The target is the UspA domain protein.

Target sequence: MQNILVGYDGSPSARHAVTFAVDLARRFDARLHVLVVARAPDWGAIELERREMVDYELRHANEVLDEVKARLASSNEYPAFDLVIGQPAKEIVLYAEQHDIDHLVVGHRGHTPFDRWLIGSVARQVLAYAPCAVTIVRDPSTMKKRQAKSGQHAADERPLV

Starting binder sequence: MEFSKEQLDVLLQFLNNAVDASKKYGIPMNVIYDGKSALVFLYNPKGELKDAPVSLKASMSAEEIKEKLDKALEKAIEAYKQ

Modelled complex:
């Protein structure tokens, strides 16, 4: 294993994804790549509004990049950090193709908790199109004290018998 | 109960060992990991999950985890040789 990519957006699951990617890279002396994607809006009929939205997203993405650089500053990994503008899943997949990525790591969800029970749209698209194996990392804090409630989807609830 | 360092190391070693199979045969592989368990998905040549994903739990020994992963990869490679 030579090249590992982690997509990073600053979310809780993405932070756990970075931890997993660091452990994997360190164990096999692989190069770690950290990619932050500034979202480009697909809509916006007025050029000024699109530029202001891109400037906002770029500023936010730079803050995210600075945070992860600081988080990994004491690491012996010396990651390749990059920031690109575009659609997150598309840019992550393109980066993986261009840099011969052997393993891709992403968080289960981004910042939006809309579908807490489902894999987020970025993770789903990455799973569909990635040119290499993918690890989806979940935030473990959601599993501790609610297992008794969520574990009751057993045979009694299925329509067949 | 979370994976021990020994159990996690077995998973990481498997991911490294699987790189050649993934590149050589084009076997799609995905993992869902939450620190307490892992699900490893190995797809057939049609891109289908014909077999159940490999379920790894912190209650398993490191040797049991290794054996389950190695058997699953061997089976996936055999499906591509047909």
């Amino acid at each position: 294993m030579q090249n590992i990519l982690v997509g990073y957006d600053g979310s809780p699951s993405a932070r756990h994804a970075v931890t997993f990617a660091v452990d994997l890279a360190r164990r096999f002396d692989a190069r770690l790549h950290v990619l932050v994607v500034a979202r480009a809006p697909d809509w916006g009929a007025i050029e000024l509004e699109r530029r202001e939205m891109v400037d906002y997203e770029l500023r936010h993405a730079n803050e995210v990049l600075d945070e992860v650089k600081a988080r990994l500053a004491s690491s012996n990994e010396y990651p390749a950090f990059d920031l690109v503008i575009g659609q997150p899943a598309k840019e992550i997949v393109l980066y993986a193709e261009q840099h011969d990525i052997d393993h891709l790591v992403v968080g289960h969800r981004g910042h939006t908790p809309f579908d807490r029970w489902l894999i987020g749209s970025v993770a789903r698209q990455v799973l569909a199109y990635a040119p290499c194996a993918v690890t989806i990392v979940r935030d473990p804090s959601t599993m501790k004290k609610r297992q008794a409630k969520s574990g009751q989807h057993a045979a009694d609830e299925r329509p067949l018998v | 109960m979370e994976f021990s360092k020994e159990q996690l190391d077995v998973l990481l070693q498997f991911l490294n060992n699987a790189v050649d199979a993934s590149k050589k045969y084009g076997i799609p592989m995905n993992v869902i990991y939450d620190g307490k368990s892992a699900l490893v998905f190995l797809y057939n040549p049609k891109g289908e999950l014909k077999d159940a994903p490999v379920s790894l739990k912190a209650s398993m020994s490191a040797e049991e985890i290794k054996e389950k992963l190695d058997k699953a990869l061997e089976k996936a490679i055999e499906a591509y040789k047909q």

None of these binders was made or assayed, so every structure and binding effect is a computed prediction.

## Variant 1: Q13E

Gln13, on the binder's first helix, hydrogen-bonded to target Arg27 and rested against target Phe28. With Q13E, the predicted strength of binding persisted, and the starting design remained the baseline. Glutamate kept the Phe28 contact and formed a salt bridge with Arg27. Exchanging one exposed polar interaction for another apparently gained little.

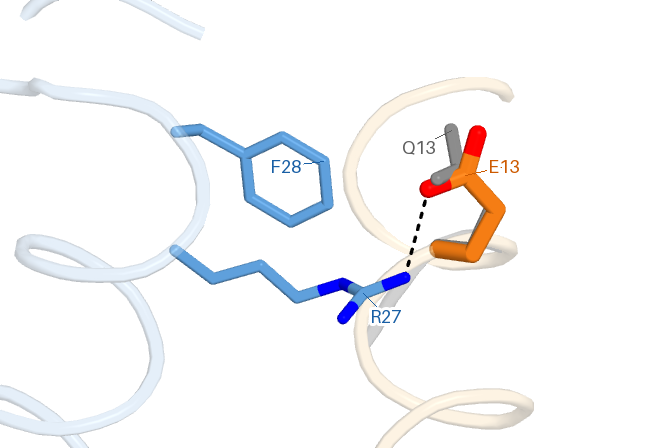
Q13E beside target Arg27 and Phe28, with the old side chain in gray, the new one in orange and target residues in blue. Only one of the repeated predictions is pictured each time, with dashes for its possible hydrogen bonds; the discussion ignores those that don't recur across predictions.

## Variant 2: L12I

Binder Leu12, on the same helix, nestled among target Phe20, Asp23, Leu24 and Arg27. The L12I variant was predicted to associate less readily than the baseline and was dropped. It could not be placed reliably on the target. Isoleucine branches closer to the backbone than leucine, so it may have suited both the helix and this site less well.

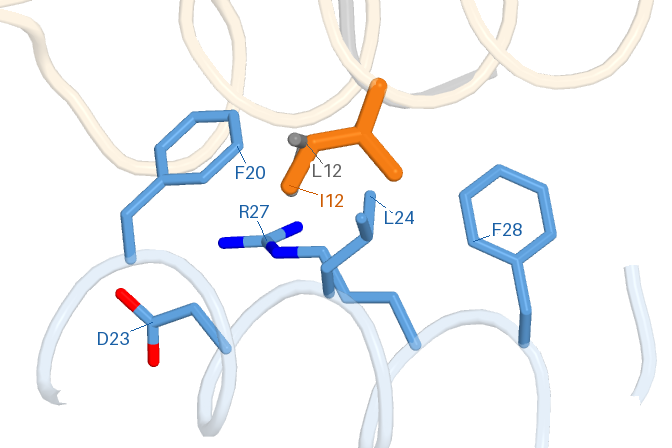
L12I among target Phe20, Asp23, Leu24, Arg27 and Phe28.

## Variant 3: V31Y

Val31, on the binder's first strand, made backbone hydrogen bonds with target Val134 and Ile136 and lay against Thr135. The binder with V31Y was expected to bind less avidly than the baseline and was set aside. Its position on the target was uncertain. Valine favors strands, and the much larger tyrosine may have crowded the pairing between the chains.

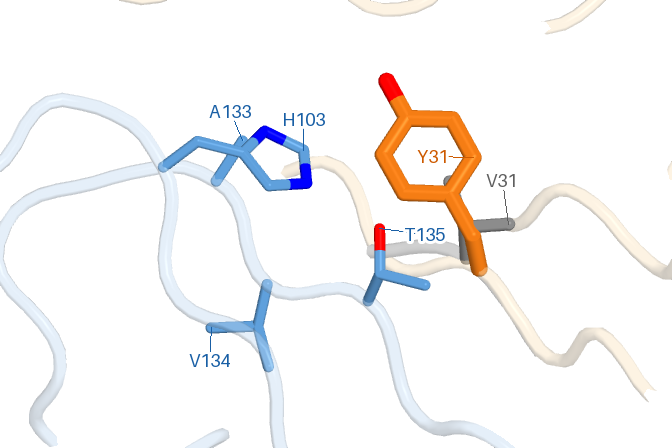
V31Y near target His103, Ala133, Val134 and Thr135.

## Variant 4: D9G

Asp9, on the binder's first helix, leaned against target Arg27. The D9G variant showed better predicted binding and became the baseline. Glycine only grazed Arg27, and binder Gln13 lost its hydrogen bond to that arginine. These contacts did not explain the gain.

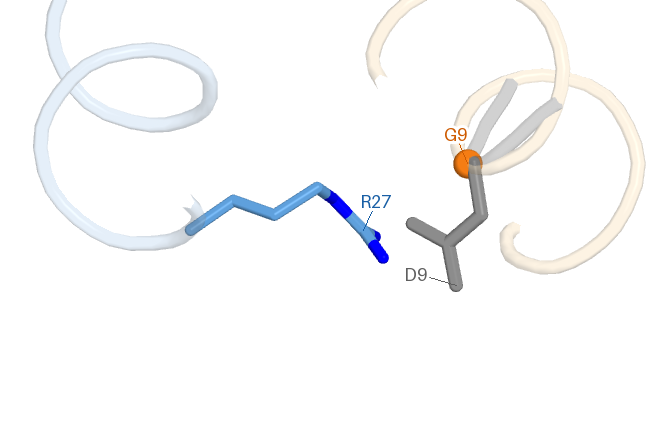
D9G next to target Arg27.

## Variant 5: Q13E+N16E

Binder Gln13 now touched only target Phe28, while Asn16, a helical turn away, touched Phe28 and hydrogen-bonded to the backbone of target Met1. Applied to this binder, Q13E+N16E was predicted to be strongly detrimental and was discarded. No dependable binding geometry emerged. Suspicion fell on N16E, since glutamate lacks asparagine's hydrogen-bond donor, but Q13E had been tolerated only in a binder without Gly9, so the cause remained open.

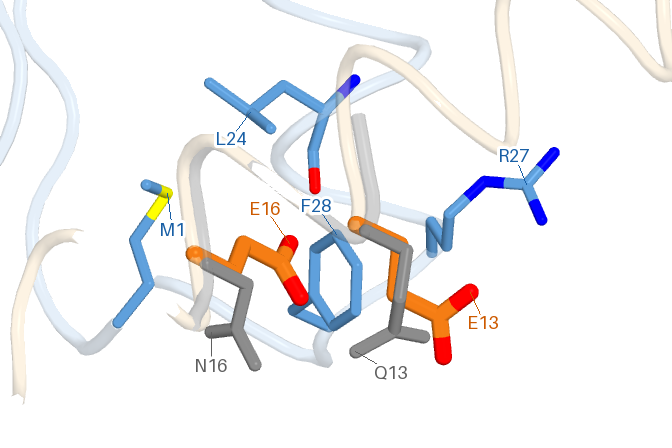
Q13E+N16E laid onto the earlier design's pose, with target Met1, Leu24, Arg27 and Phe28.

## Variant 6: Q13K

Q13K changed only binder Gln13, the neighbor of target Phe28. Here the mutation lowered predicted binding sharply, and the baseline stood. The complex could not be modelled with confidence. A plausible reason was repulsion between lysine and nearby target Arg27, a residue with which both glutamine and glutamate could pair.

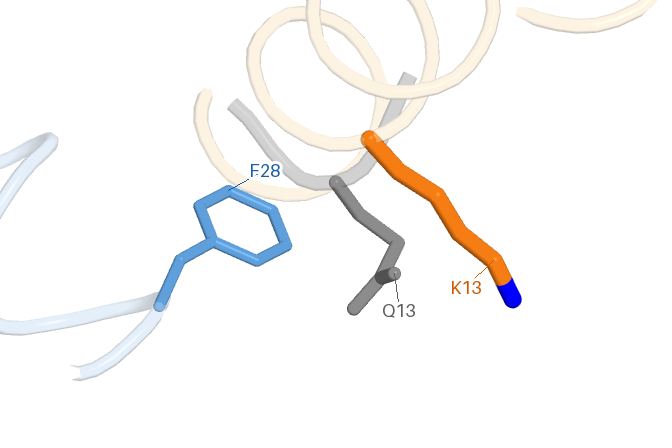
Q13K beside target Phe28.

## Variant 7: G9D+V19R

Binder Gly9 brushed target Arg27, and Val19, farther along the helix, contacted target Met1 and Asp102. For G9D+V19R, the predicted strength of binding grew greatly, making this the new baseline. Arg19 kept both contacts and added a salt bridge to Asp102. The restored Asp9 formed a salt bridge with Arg27, and binder Gln13 regained its hydrogen bond there.

This variant differed from the starting design only by V19R, so arginine accounted for the advance over that design, probably by supplying a positive charge beside an acidic target residue.

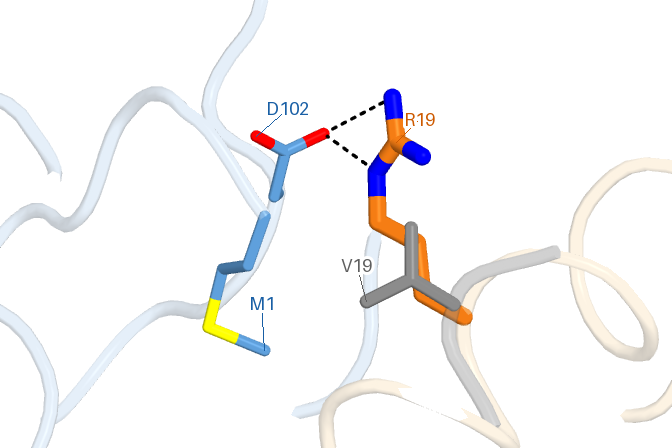
V19R with target Met1 and Asp102.

## Variant 8: L8F+M29V+Y33H

Binder Leu8, on the first helix, skimmed target Phe20 and Asp23. On the binder's first strand, Met29 lightly touched target Ala133 and Val134, while Tyr33 lay against target Phe20 and Val137 and made backbone hydrogen bonds with Ile136 and Arg138. The L8F+M29V+Y33H variant was predicted to associate far less readily than the baseline and was dropped.

Phe8 and Val29 made only glancing contacts, and His33 kept tyrosine's partners. Binder Asn30 and Ile32 gained contacts along the target strand, while Asp9 no longer leaned on target Arg27. The smaller, more polar histidine may have covered the hydrophobic surface less well, but no mutation was isolated.

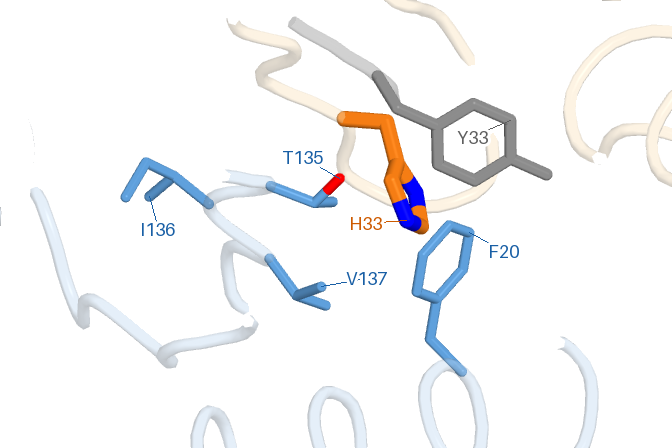
Y33H with target Phe20, Thr135, Ile136 and Val137.

## Variant 9: L8K

Binder Leu8 had only marginal contact with target Phe20 and Asp23. The binder with L8K was expected to bind more avidly than the baseline and replaced it. Lysine lay along Asp23 and formed a salt bridge with it, although binder Tyr33 lost its contact with target Val137. The gain likely came from giving an underused edge position a charge complementary to its neighbor.

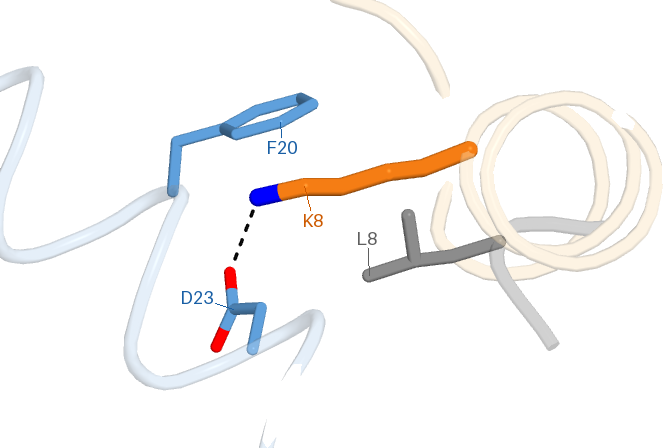
L8K near target Phe20 and Asp23.

## Variant 10: V31M+D34V

Binder Val31 paired with the target strand and touched its Thr135, while Asp34, in the following binder loop, formed a salt bridge with target Arg138. The V31M+D34V variant showed much poorer predicted binding and was not kept.

Met31 retained the pairing and reached target Phe20, while Val34 touched Arg138 without a salt bridge. Binder Ile32 lost its Arg138 contact, though binder Leu15, Asn30 and Lys36 gained contacts elsewhere. Either the lost charge pair or the longer side chain at 31 could have outweighed those additions.

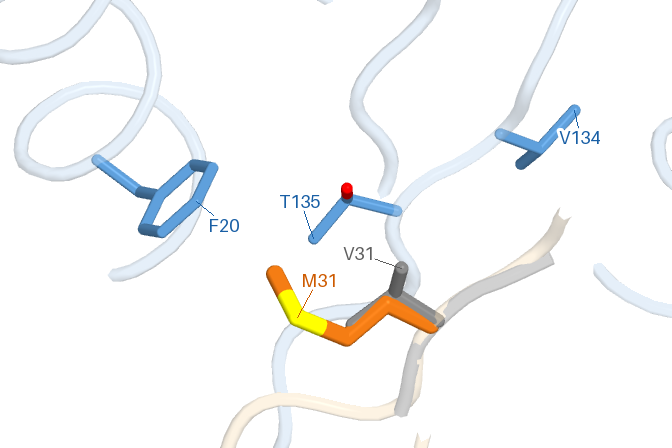
V31M with target Phe20, Val134 and Thr135.

## Variant 11: N30R

Asn30, on the binder's first strand, rested against target Leu127. Applied to this binder, N30R was predicted to be detrimental, so the baseline stayed. Arginine touched target Leu127 and Val134 and hydrogen-bonded to the backbones of Leu127 and Cys132. The added contacts did not explain the decline, though restraining a long, charged side chain beside a hydrophobic surface may have been costly.

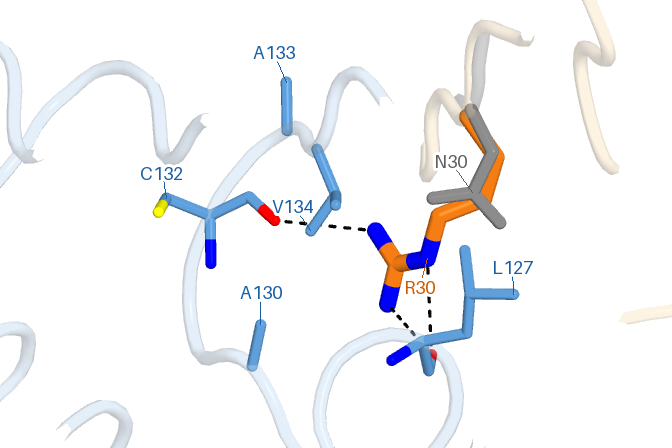
N30R among target Leu127, Ala130, Cys132, Ala133 and Val134.

## Variant 12: R19K+S55I

Binder Arg19 touched target Met1 and formed a salt bridge with Asp102, whereas Ser55, on the binder's third strand, had no lasting target contact. Here R19K+S55I lowered predicted binding substantially and was discarded. Lys19 touched the same residues but lacked the salt bridge, which passed to binder Lys23. Ile55 stayed clear of the target. Arginine's broad guanidinium group may have engaged Asp102 better than lysine's amine, although an effect of S55I on the fold could not be excluded.

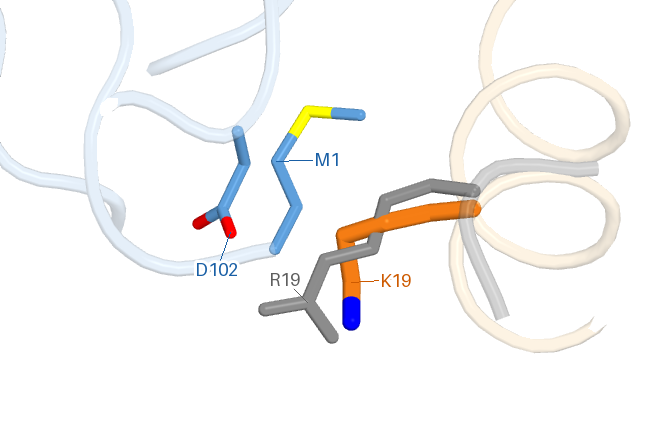
R19K with target Met1 and Asp102.

## Variant 13: Q13E+M29F+L39E

Binder Gln13 hydrogen-bonded to target Arg27 and touched Phe28, and binder Met29 lay against target Ala133. Leu39, on the binder's second strand, made no consistent target contact. For Q13E+M29F+L39E, the predicted strength of binding grew, and all three mutations entered the baseline.

Glu13 formed a salt bridge with Arg27, Phe29 spanned target Ala133 and His103, and Glu39 remained off the interface. Binder Leu15 and Tyr33 gained contacts with target Leu24 and Val137, respectively, and binder Asn30 hydrogen-bonded to the backbone of target Val134. Broader coverage by the aromatic ring was a plausible contributor, but the credit could not be divided.

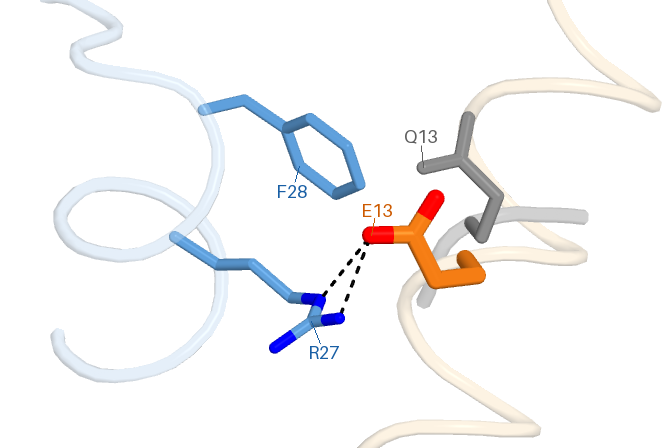
Q13E with target Arg27 and Phe28.

## Variant 14: M60E+K81L

Neither Met60, in a binder loop, nor Lys81, on the binder's second helix, regularly touched the target. The M60E+K81L variant was predicted to associate about as readily as the baseline, which was retained. Both new side chains stayed away from the interface, probably explaining the lack of effect, although binder Asp34 picked up a contact with target Met143.

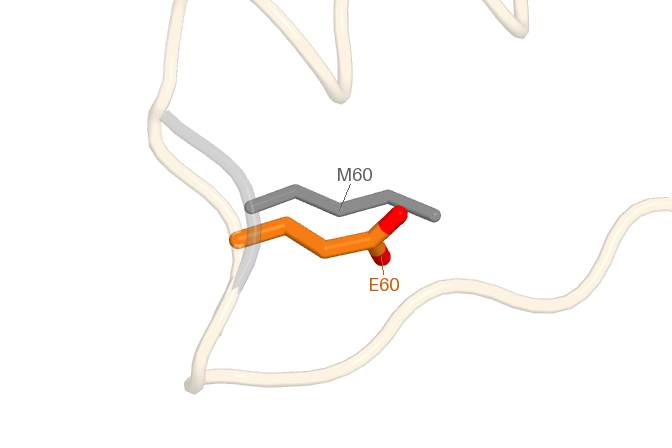
M60E, with no target residue close enough to be drawn.

## Variant 15: L15S

Leu15, on the binder's first helix, fitted against target Phe20, Leu24 and His103. The binder with L15S was expected to bind far less avidly than the baseline and was dropped. Serine only brushed target Met1, Leu24 and His103, and no longer reached Phe20. The small polar side chain probably left a largely hydrophobic site unfilled.

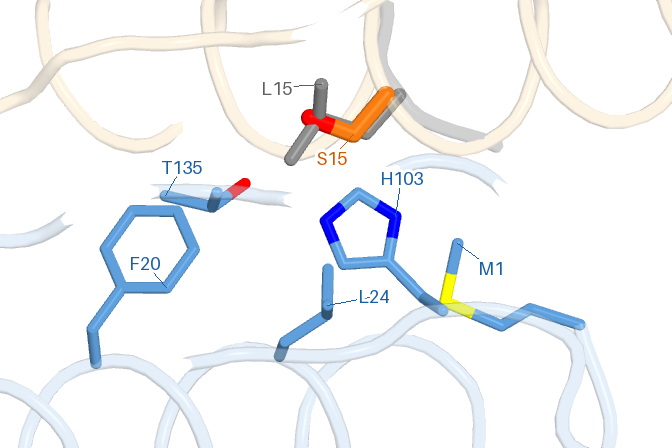
L15S among target Met1, Phe20, Leu24, His103 and Thr135.

## Variant 16: V31F+D34G

Binder Val31 hydrogen-bonded to the target strand beside Thr135, and binder Asp34 lay against target Arg138. The V31F+D34G variant showed poorer predicted binding and was set aside.

Phe31 kept the backbone bonds and reached target Phe20, while Gly34 merely grazed target Arg138 and Pro140. The binder shifted, loosening its Glu13 from target Arg27 and its Tyr33 from target Val137. As with tyrosine and methionine, extra bulk at 31 may have been hard to accommodate, though removing Asp34 could also have contributed.

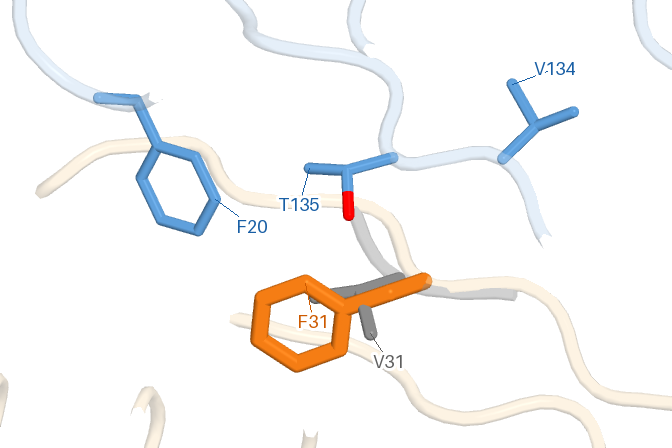
V31F with target Phe20, Val134 and Thr135.

## Variant 17: R19V+Y43R+K57L

Binder Arg19 formed a salt bridge with target Asp102. Tyr43, in a binder loop, and Lys57, on its third strand, had no persistent target contacts. Applied to this binder, R19V+Y43R+K57L was predicted to be strongly detrimental and was not adopted. No reliable placement was found. Valine could not supply the salt bridge, consistent with the earlier benefit of arginine, but the other mutations might also have disturbed the fold.

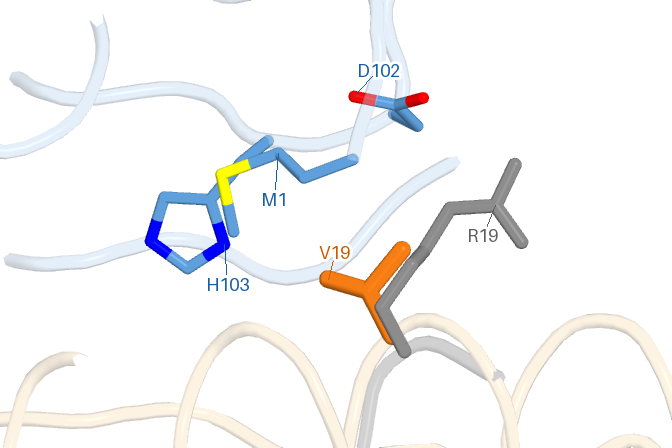
R19V near target Met1, Asp102 and His103.

## What the predictions favored

The best design was variant 13, which differed from the start by L8K+Q13E+V19R+M29F+L39E. It had a confidently modelled interface and far better predicted binding than the starting design.

Final binder sequence: MEFSKEQKDVLLEFLNNARDASKKYGIPFNVIYDGKSAEVFLYNPKGELKDAPVSLKASMSAEEIKEKLDKALEKAIEAYKQ

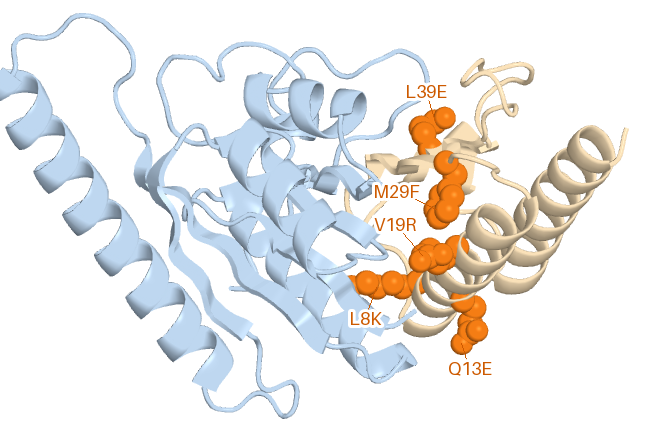
The final complex, with the target in pale blue, the binder in pale orange and side chains that differ from the start as orange spheres.

The predictions favored a binder helix with a hydrophobic center and complementary charges around it. Leu12 and Leu15 covered target Phe20 and Leu24, while Lys8 met target Asp23 and Arg19 met target Asp102. Binder Asp9 and Glu13 faced target Arg27, though neither charge was shown to be essential, and Asn16 bonded to the backbone of target Met1.

Alongside the helix, the favored binder paired a strand with target residues 134 to 138 through compact Val31 and aromatic Tyr33. The best design also placed Phe29 against target His103 and Ala133, and Asp34 beside target Arg138, although neither choice was tested alone.

The predictions argued against isoleucine at binder position 12, lysine at 13, serine at 15, arginine at 30 and bulky side chains at 31. Combinations that replaced Asn16, Arg19, Tyr33 or Asp34 also fared poorly, suggesting that these residues were best left in place.